# Side-chain variants of a minibinder against a Vibrio DUF4136 protein

The surface covered by the binder on its target, a DUF4136 domain-containing protein from Vibrio, centred on a short helical segment and the long loop that followed it. It presented hydrophobic side chains, exposed backbone and scattered charges. All structures and outcomes described here were computed, and none was measured in a laboratory.

Target sequence: MKKSVFSMAAFLSALFVSGCTTSTVPHQQSPLDFGVVSSGDGQLFQSVSTFAWHELSGTAVVKDKQLAQNASQLYHALVEAQMLDKGYRLVSNPLDADVLMIVAIAQQSEITDTDIFAKTMLSTGILPVDKDGEAVEKGSLYVAAFSSHADLQDESVQPIWKALAQRPMETDVDEKSQQLLAENLVHRMMGTIPTLQP

Starting design, 86 residues: SLELLERVSKFLEELQKIKEEAEKNGDKKKAEITAKIIQFAENGRKNFLFYLEQAKGEKGKKVIAKEYKKRLDGQIKLAKEKGIVN

The predicted pose of the binder on its target:
């Protein structure tokens, strides 16, 4: 079966096939197959119960327009599911939300690690190489929460929470496994967002 | 590889000194930015050493070093652009 050419989103989800309980595939042995880093004070969510999508969410620095759209749809759905599972409510009017969420996606060929660090102050340390040292494309996923009460016209406004995930892009994983890996990746990224107490 | 490790070590030493001076002078914003750049460079060096350890030949090590050099050059450039180092 030909490998999927589905871009960063599929590629970002693909790397855990080697985690099969009977497998000896080396990918599972490398802690650098992917990287996740987050920053934020969970106490800033104390008065948060609702969220909405920021109007600029879905920014993609990705060459292929269709892959950008597909990745944006996938990660919006996954981030939304995580927020709902943690007990937050999605509201349709951003003015009614306590936080505004953003998802952004990038390919290394379109934006460098240094530029990502300059914009986010986050870095995973992942190099665009596979386990054998061959050059590969790297994908990036950025997720952030902004207080809706912050002056978003102030360029110095920072999110109350942010996370970055990066991984080498490999295309040898089926679609179902890609979905499960993407779900696990987003779950790990958002692990530091508090679950609301009833 | 050895040359790159020496470069990042010298960069980290310089950054640590600058961070300590910023803390002494009460410049919290500069100290925080410098600390993040230190963390970025330390994690990069650690990962670089791990990638080199896993590489299966000199060709792979050369690719890894090339990609790390791009990152290190970028980190140093960013520190200069932020006014952290000269």
């Amino acid at each position: 079966m030909k490998k999927s050419v589905f871009s960063m989103a599929a590629f970002l989800s693909a790397l855990f096939v080697s985690g099969c309980t009977t497998s000896t595939v080396p990918h599972q042995q490398s802690p650098l197959d992917f990287g996740v880093v987050s920053s934020g004070d969970g106490q800033l969510f104390q008065s948060v119960s609702t969220f909405a999508w920021h109007e600029l969410s879905g920014t993609a620095v990705v060459k292929d327009k269709q892959l950008a759209q597909n990745a944006s749809q996938l990660y919006h759905a996954l981030v939304e599911a995580q927020m709902l599972d943690k007990g937050y409510r999605l509201v349709s009017n951003p003015l009614d939300a306590d936080v505004l969420m953003i998802v952004a996606i990038a390919q290394q060929s379109e934006i460098t690690d240094t530029d990502i660090f300059a914009k986010t102050m986050l870095s995973t340390g992942i190099l665009p190489v596979d386990k054998d040292g061959e050059a590969v494309e790297k994908g990036s996923l950025y997720v952030a929460a902004f207080s809706s009460h912050a002056d978003l016209q102030d360029e110095s406004v920072q999110p109350i929470w942010k996370a970055l995930a990066q991984r080498p892009m490999e295309t040898d994983v089926d679609e179902k496994s890609q979905q499960l890996l993407a779900e696990n990746l987003v779950h790990r990224m958002m692990g530091t967002i508090p679950t609301l107490q009833p | 590889s050895l040359e790159l490790l020496e470069r990042v070590s010298k960069f980290l030493e310089e950054l640590q000194k600058i961070k300590e001076e910023a803390e002494k002078n009460g410049d919290k914003k500069k100290a925080e930015i410098t600390a993040k750049i230190i963390q970025f460079a330390e994690n990069g060096r650690k990962n670089f050493l791990f990638y080199l350890e896993q590489a299966k030949g000199e060709k792979g090590k050369k690719v890894i070093a090339k990609e790390y050099k791009k990152r290190l050059d970028g980190q140093i450039k960013l520190a200069k652009e932020k006014g952290i180092v000269n």

The binder met this surface mainly through its second and third helices. Each mutant was made from the best design so far and compared with it.

## 1. Phenylalanine in place of Tyr51

Tyr51, in the binder's second helix, lay against target Leu32, Leu127 and Val129 and hydrogen-bonded to the Leu127 backbone. With phenylalanine there, the mutant was predicted to bind far more weakly. It could not be placed reliably on the target. Since phenylalanine lacks only the hydroxyl group, the backbone hydrogen bond was probably important.

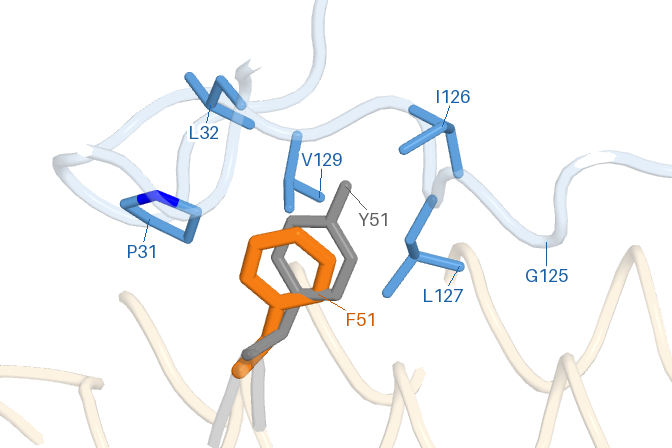
Phenylalanine (orange) in place of Tyr51 (gray), with target residues in blue, including Leu32, Leu127 and Val129. Dashes in these pictures mark polar contacts in a single prediction; the text counts only contacts that most of the models share.

## 2. Lysine in place of Phe40

Earlier in the same helix, Phe40 rested on target Phe117 and Ser123. Lysine weakened predicted binding greatly and left no dependable model of the complex. A charged group may have been poorly accommodated beside the target's aromatic ring.

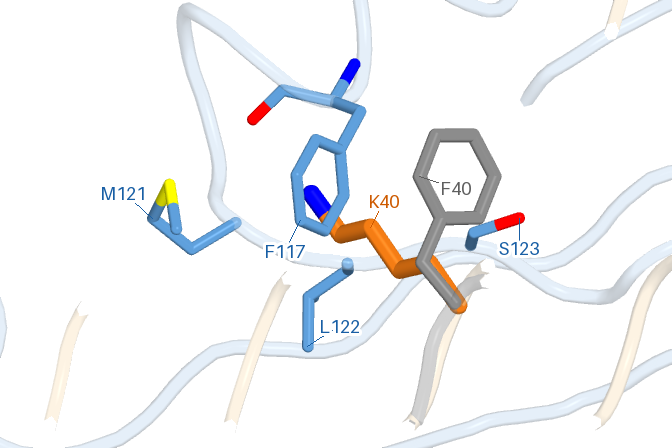
Lysine in place of Phe40, overlaid on the earlier pose, near target Phe117 and Ser123.

## 3. Isoleucine in place of Phe40

Isoleucine offered a branched, nonpolar alternative to the ring that touched target Phe117 and Ser123. This mutant was predicted to bind much more weakly, and its position on the target was uncertain. Hydrophobicity alone was evidently insufficient; branching next to the backbone may have fitted the site or the helix poorly.

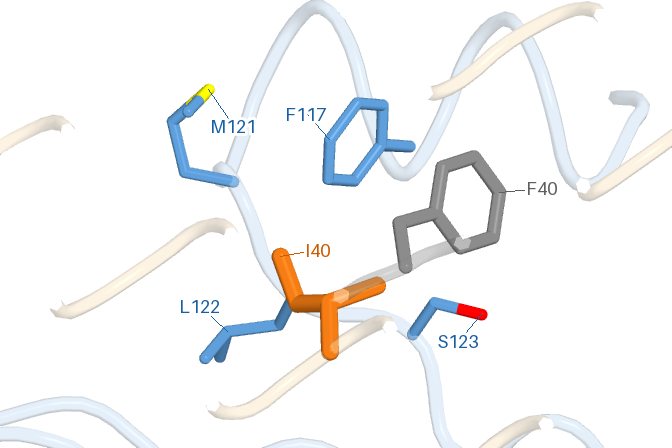
Isoleucine in place of Phe40, beside target Phe117, Met121, Leu122 and Ser123.

## 4. Arginine in place of Phe40

Arginine brought a long, positive side chain to the same contact with target Phe117 and Ser123. Far weaker binding was predicted, with no trustworthy bound arrangement. As with lysine, the likely difficulty was a bulky, charged residue in largely nonpolar surroundings.

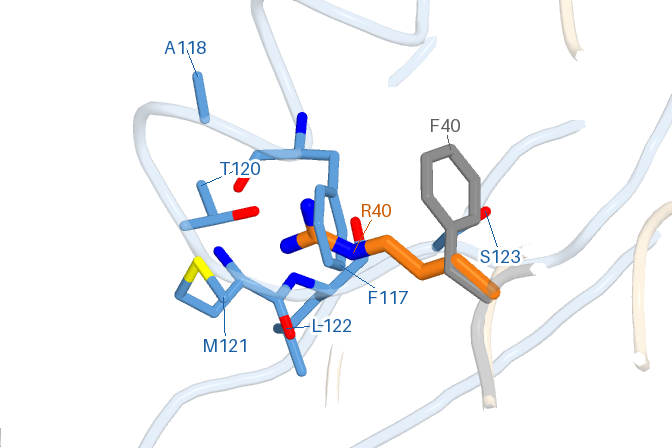
Arginine in place of Phe40, overlaid on the earlier pose, near target Phe117, Met121 and Ser123.

## 5. Glutamine in place of Leu78

Leu78, in the binder's third helix, sat against Phe117 and Ala118 of the target helix. The glutamine mutant was predicted to bind far more weakly. Its contacts could not be assigned with confidence, but a polar amide would presumably have given up water here without finding hydrogen-bond partners in return.

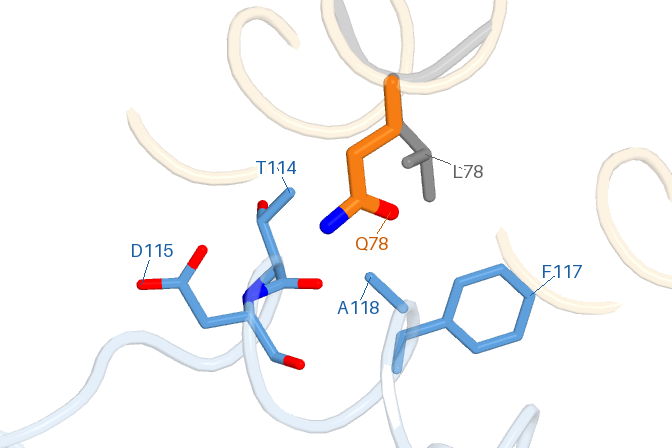
Glutamine in place of Leu78, overlaid on the earlier pose, near target Phe117 and Ala118.

## 6. Glutamine in place of Gly74

One helical turn earlier, the binder's Gly74 only grazed target Thr114. Introducing glutamine led to weaker predicted binding and an uncertain placement. There may have been too little room for a long side chain where the helices approached each other.

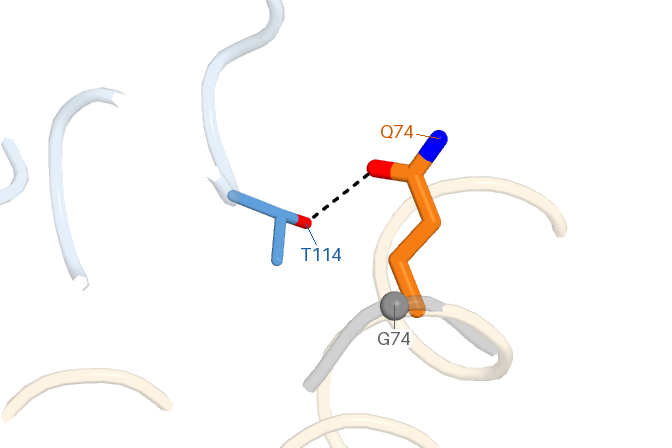
Glutamine in place of Gly74, opposite target Thr114.

## 7. Valine in place of Leu78

Valine shortened the side chain facing target Phe117 and Ala118 while keeping it nonpolar. The mutant was predicted to bind far more tightly and became the best design so far.

Val78 retained both partners. Elsewhere, binder Ile37 gained contact with target Met121 as binder Lys36 lost it, and binder Phe40 reached target Val37 and Leu122. The smaller side chain probably allowed the neighbouring helix to settle more closely onto the target.

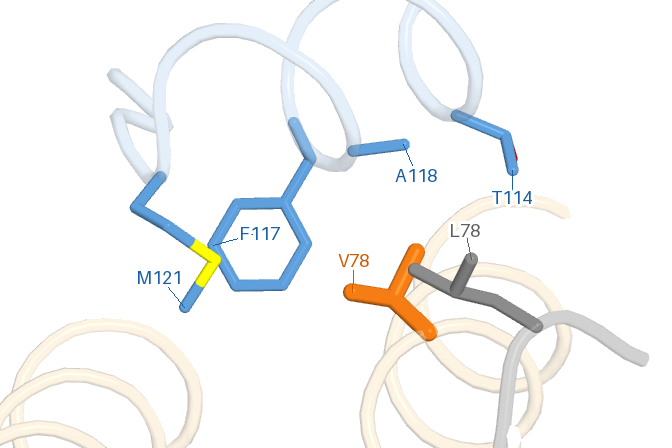
Valine in place of Leu78, with target Thr114, Phe117, Ala118 and Met121.

## 8. Proline in place of Tyr51

In the Val78 design, Tyr51 touched target Leu32, Ile126, Leu127 and Val129 and still bonded to the Leu127 backbone. Proline made predicted binding much weaker, and no reliable complex emerged. It could supply neither the ring's reach nor the hydroxyl, and it may also have distorted the helix.

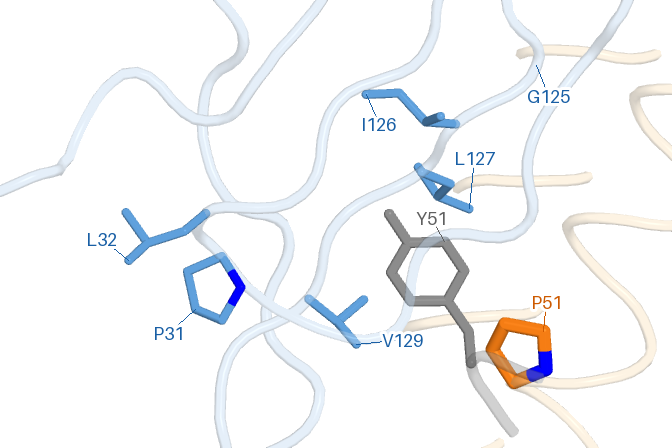
Proline in place of Tyr51, near target Leu32, Ile126, Leu127 and Val129.

## 9. Asparagine in place of Tyr51

A short amide replaced the tyrosine that lay among the target's hydrophobic loop residues and bonded to its Leu127 backbone. The prediction was for far weaker binding, with the binder's placement in doubt. Although asparagine can form hydrogen bonds, it was probably too short to reach the same partner.

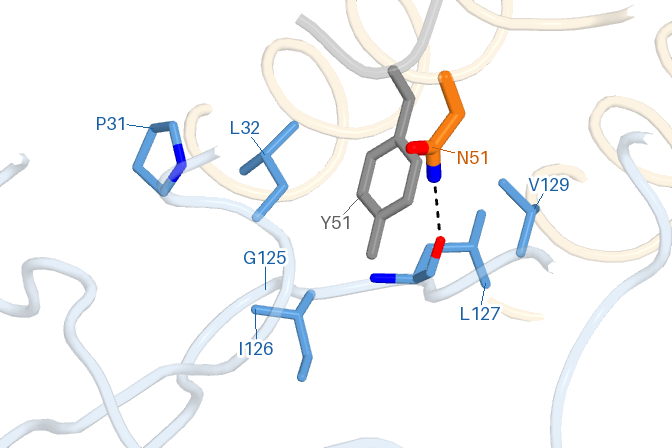
Asparagine in place of Tyr51, with target Leu32, Leu127 and Val129.

## 10. Threonine in place of Tyr51

Threonine kept a hydroxyl at the position from which tyrosine had contacted target Leu127 and its neighbours. This mutant was predicted to bind much more weakly and had no well-defined position on the target. The hydroxyl seemed useful only when carried outward on a large ring that also provided packing.

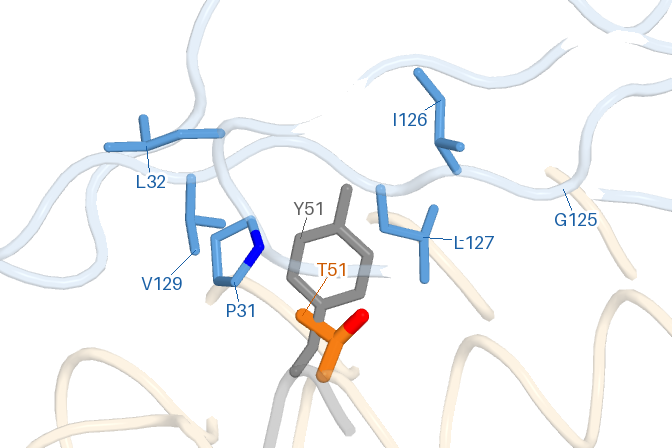
Threonine in place of Tyr51, beside target Leu32, Ile126, Leu127 and Val129.

## 11. Leucine in place of Lys36

Lys36, in the binder's second helix, lay against target Val17 in the best design so far. With leucine, the binder was predicted to bind more tightly, and the mutation was carried forward alongside Val78.

The binder shifted on the target, and Leu36 only brushed target Ser39, Met121 and Lys162. These light contacts did not readily explain the gain, although removing a positive charge near target Lys162 may have helped.

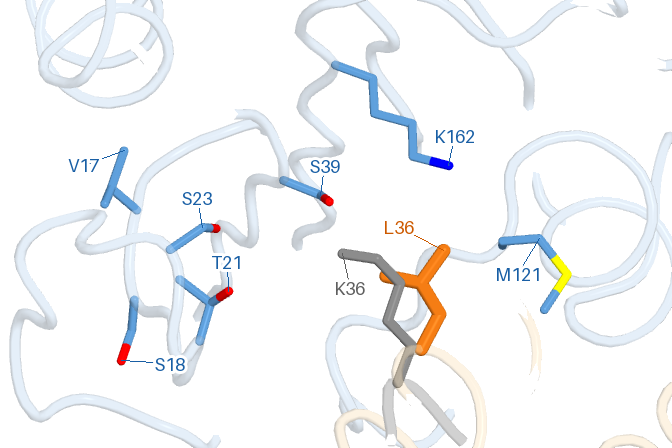
Leucine in place of Lys36, with target Val17, Ser39, Met121 and Lys162.

## 12. Glutamine in place of Arg71

From the binder's third helix, Arg71 formed a salt bridge with target Asp113 and hydrogen bonds to the backbone of target Gly125 and Ile126, while lying near the like-charged target Lys138. The glutamine mutant was predicted to bind more weakly.

Gln71 kept the bond to Gly125 and touched target Leu127, but the salt bridge and the Ile126 bond were gone. The binder also moved, and its Phe40 left target Val37. Arginine's polar interactions apparently outweighed any repulsion from the nearby lysine.

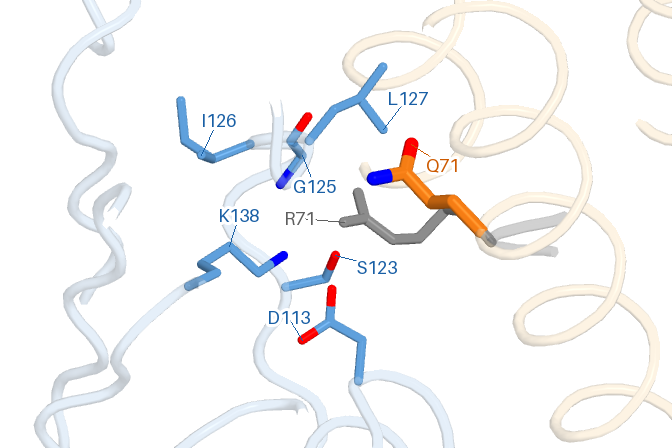
Glutamine in place of Arg71, with target Asp113, Gly125, Ile126, Leu127 and Lys138.

## 13. Aspartate in place of Val78

Aspartate put a negative charge where Val78 met target Phe117 and Ala118. Predicted binding fell steeply, and the complex could not be modelled with confidence. Together with the glutamine result at this position, this suggested that the side chain had to be nonpolar as well as compact.

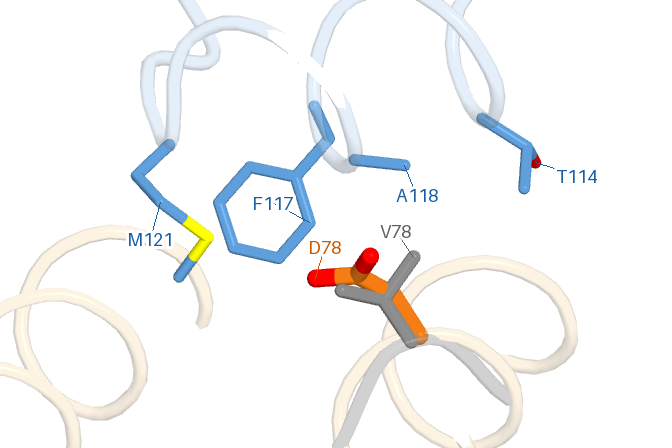
Aspartate in place of Val78, overlaid on the earlier pose, near target Phe117 and Ala118.

## 14. Alanine in place of Phe40

By this stage, binder Phe40 contacted target Val37, Phe117, Met121, Leu122 and Ser123. Cutting it back to alanine gave a mutant predicted to bind more tightly, which became the best design so far.

Ala40 touched only Phe117. However, binder Leu36 now rested on target Lys162, and binder Gln39 met target Val37 and hydrogen-bonded to the target's Ser38 backbone. Binder Arg71 was no longer close to target Lys138, while binder Lys82 lost contact with target Met121. Removing bulk may have let neighbouring residues engage in a way that lysine, isoleucine and arginine did not allow. Those were tested before Val78 and Leu36 were present, so the background may also have mattered.

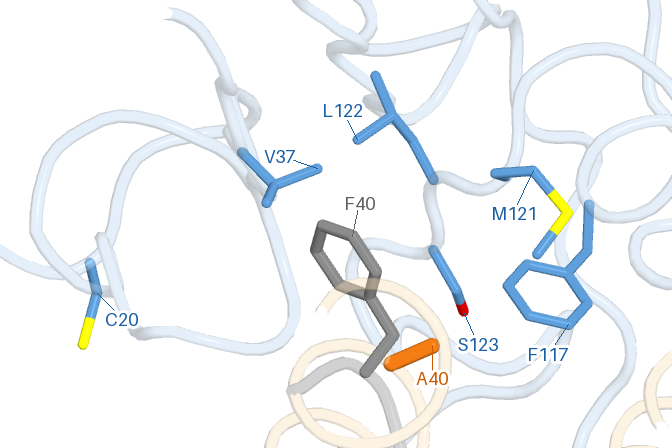
Alanine in place of Phe40, with target Val37, Phe117, Met121, Leu122 and Ser123.

## 15. Leucine in place of Phe50

Phe50, in the binder's second helix, covered target Pro31 and Leu32. Leucine left predicted binding about the same and was not retained. Leu50 touched Pro31 alone, which suggested that the ring's contact with Leu32 contributed little.

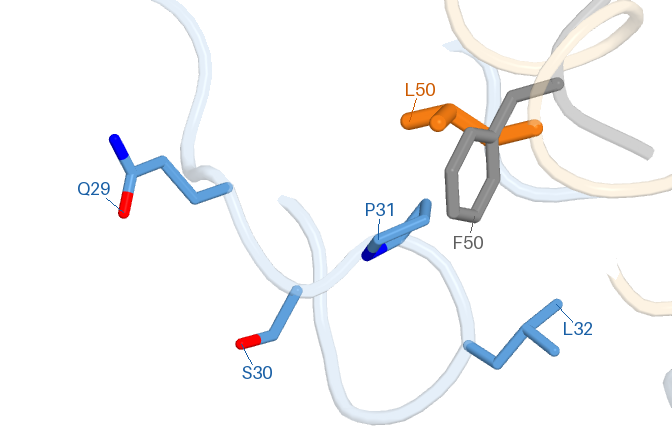
Leucine in place of Phe50, beside target Pro31 and Leu32.

## 16. Glutamine in place of Asn47

Asn47, also in the second helix, hydrogen-bonded to the backbone of target Thr124 and lay against target Gly125. The longer amide made little difference to predicted binding, so asparagine stayed.

Gln47 lost the hydrogen bond but touched target Pro31 as well as Gly125. Binder Phe50 parted from target Leu32, and binder Arg71 again approached target Lys138. The new packing may have offset these changes.

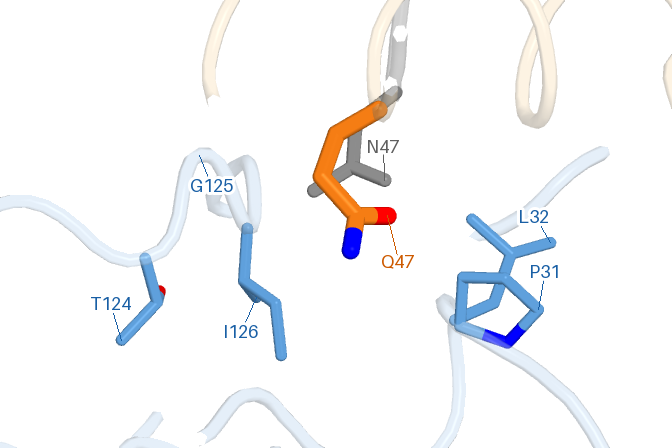
Glutamine in place of Asn47, with target Pro31, Thr124 and Gly125.

## 17. Isoleucine in place of Phe50

Isoleucine replaced the binder's ring over target Pro31 and Leu32. The mutant was predicted to bind about as tightly as its parent, and Phe50 was kept. Like leucine, Ile50 held only the Pro31 contact, so a medium-sized hydrophobic residue appeared sufficient here.

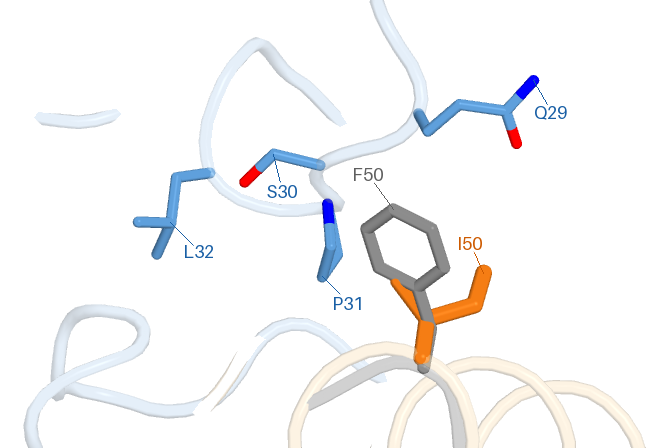
Isoleucine in place of Phe50, beside target Pro31 and Leu32.

## 18. Alanine in place of Gly44

Alanine added a methyl group at Gly44, where the binder's second helix lightly touched target Gly125. The mutant was predicted to bind far more weakly and was set aside.

Ala44 still made only slight contact. Binder Tyr51 gained target Ile126, and binder Tyr68 reached target Leu127 and the Gly125 backbone, but binder Leu36 and Gln54 lost target Lys162 and Lys131, respectively. The contacts did not account for so large an effect; the methyl may have disturbed how the helix sat against the loop.

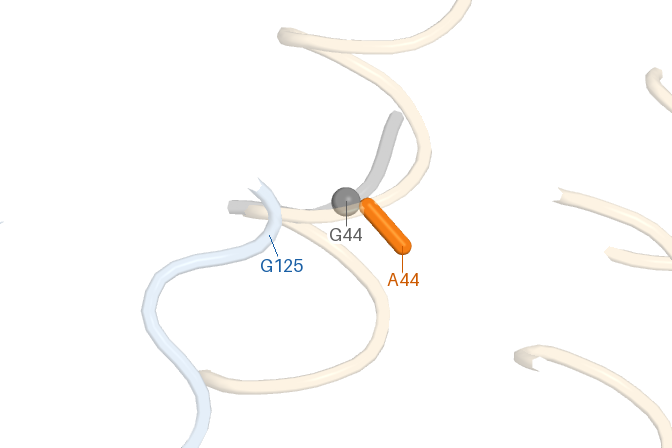
Alanine in place of Gly44, opposite target Gly125.

## The best design and the preferences of the target

The best design overall came from mutant 14 and carried leucine in place of Lys36, alanine in place of Phe40 and valine in place of Leu78. It was predicted to bind far more tightly than the starting design, with a confidently modelled interface.

Final sequence: SLELLERVSKFLEELQKIKEEAEKNGDKKKAEITALIIQAAENGRKNFLFYLEQAKGEKGKKVIAKEYKKRLDGQIKVAKEKGIVN

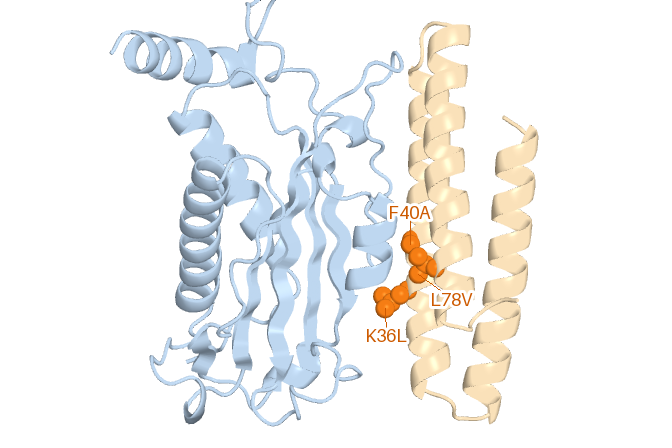
The final complex, with the target in pale blue, the binder in pale orange and side chains that differ from the start as orange spheres.

Along the target loop, the predictions favored a binder with tyrosine at position 51, combining hydrophobic packing with a bond to the target's Leu127 backbone, and arginine at 71, linking target Asp113 to the loop backbone. Around target Phe117 they favored small nonpolar side chains, valine at binder position 78 and, in the final background, alanine at 40, with leucine preferred to lysine at 36 nearby. Binder position 50 accepted other hydrophobic residues, and 47 accepted either amide.

The predictions argued against polar or charged residues at 78, long positive side chains or isoleucine at 40, and every tested replacement of Tyr51. They also favored keeping glycine at binder positions 44 and 74, where the target appeared to leave little room for a side chain.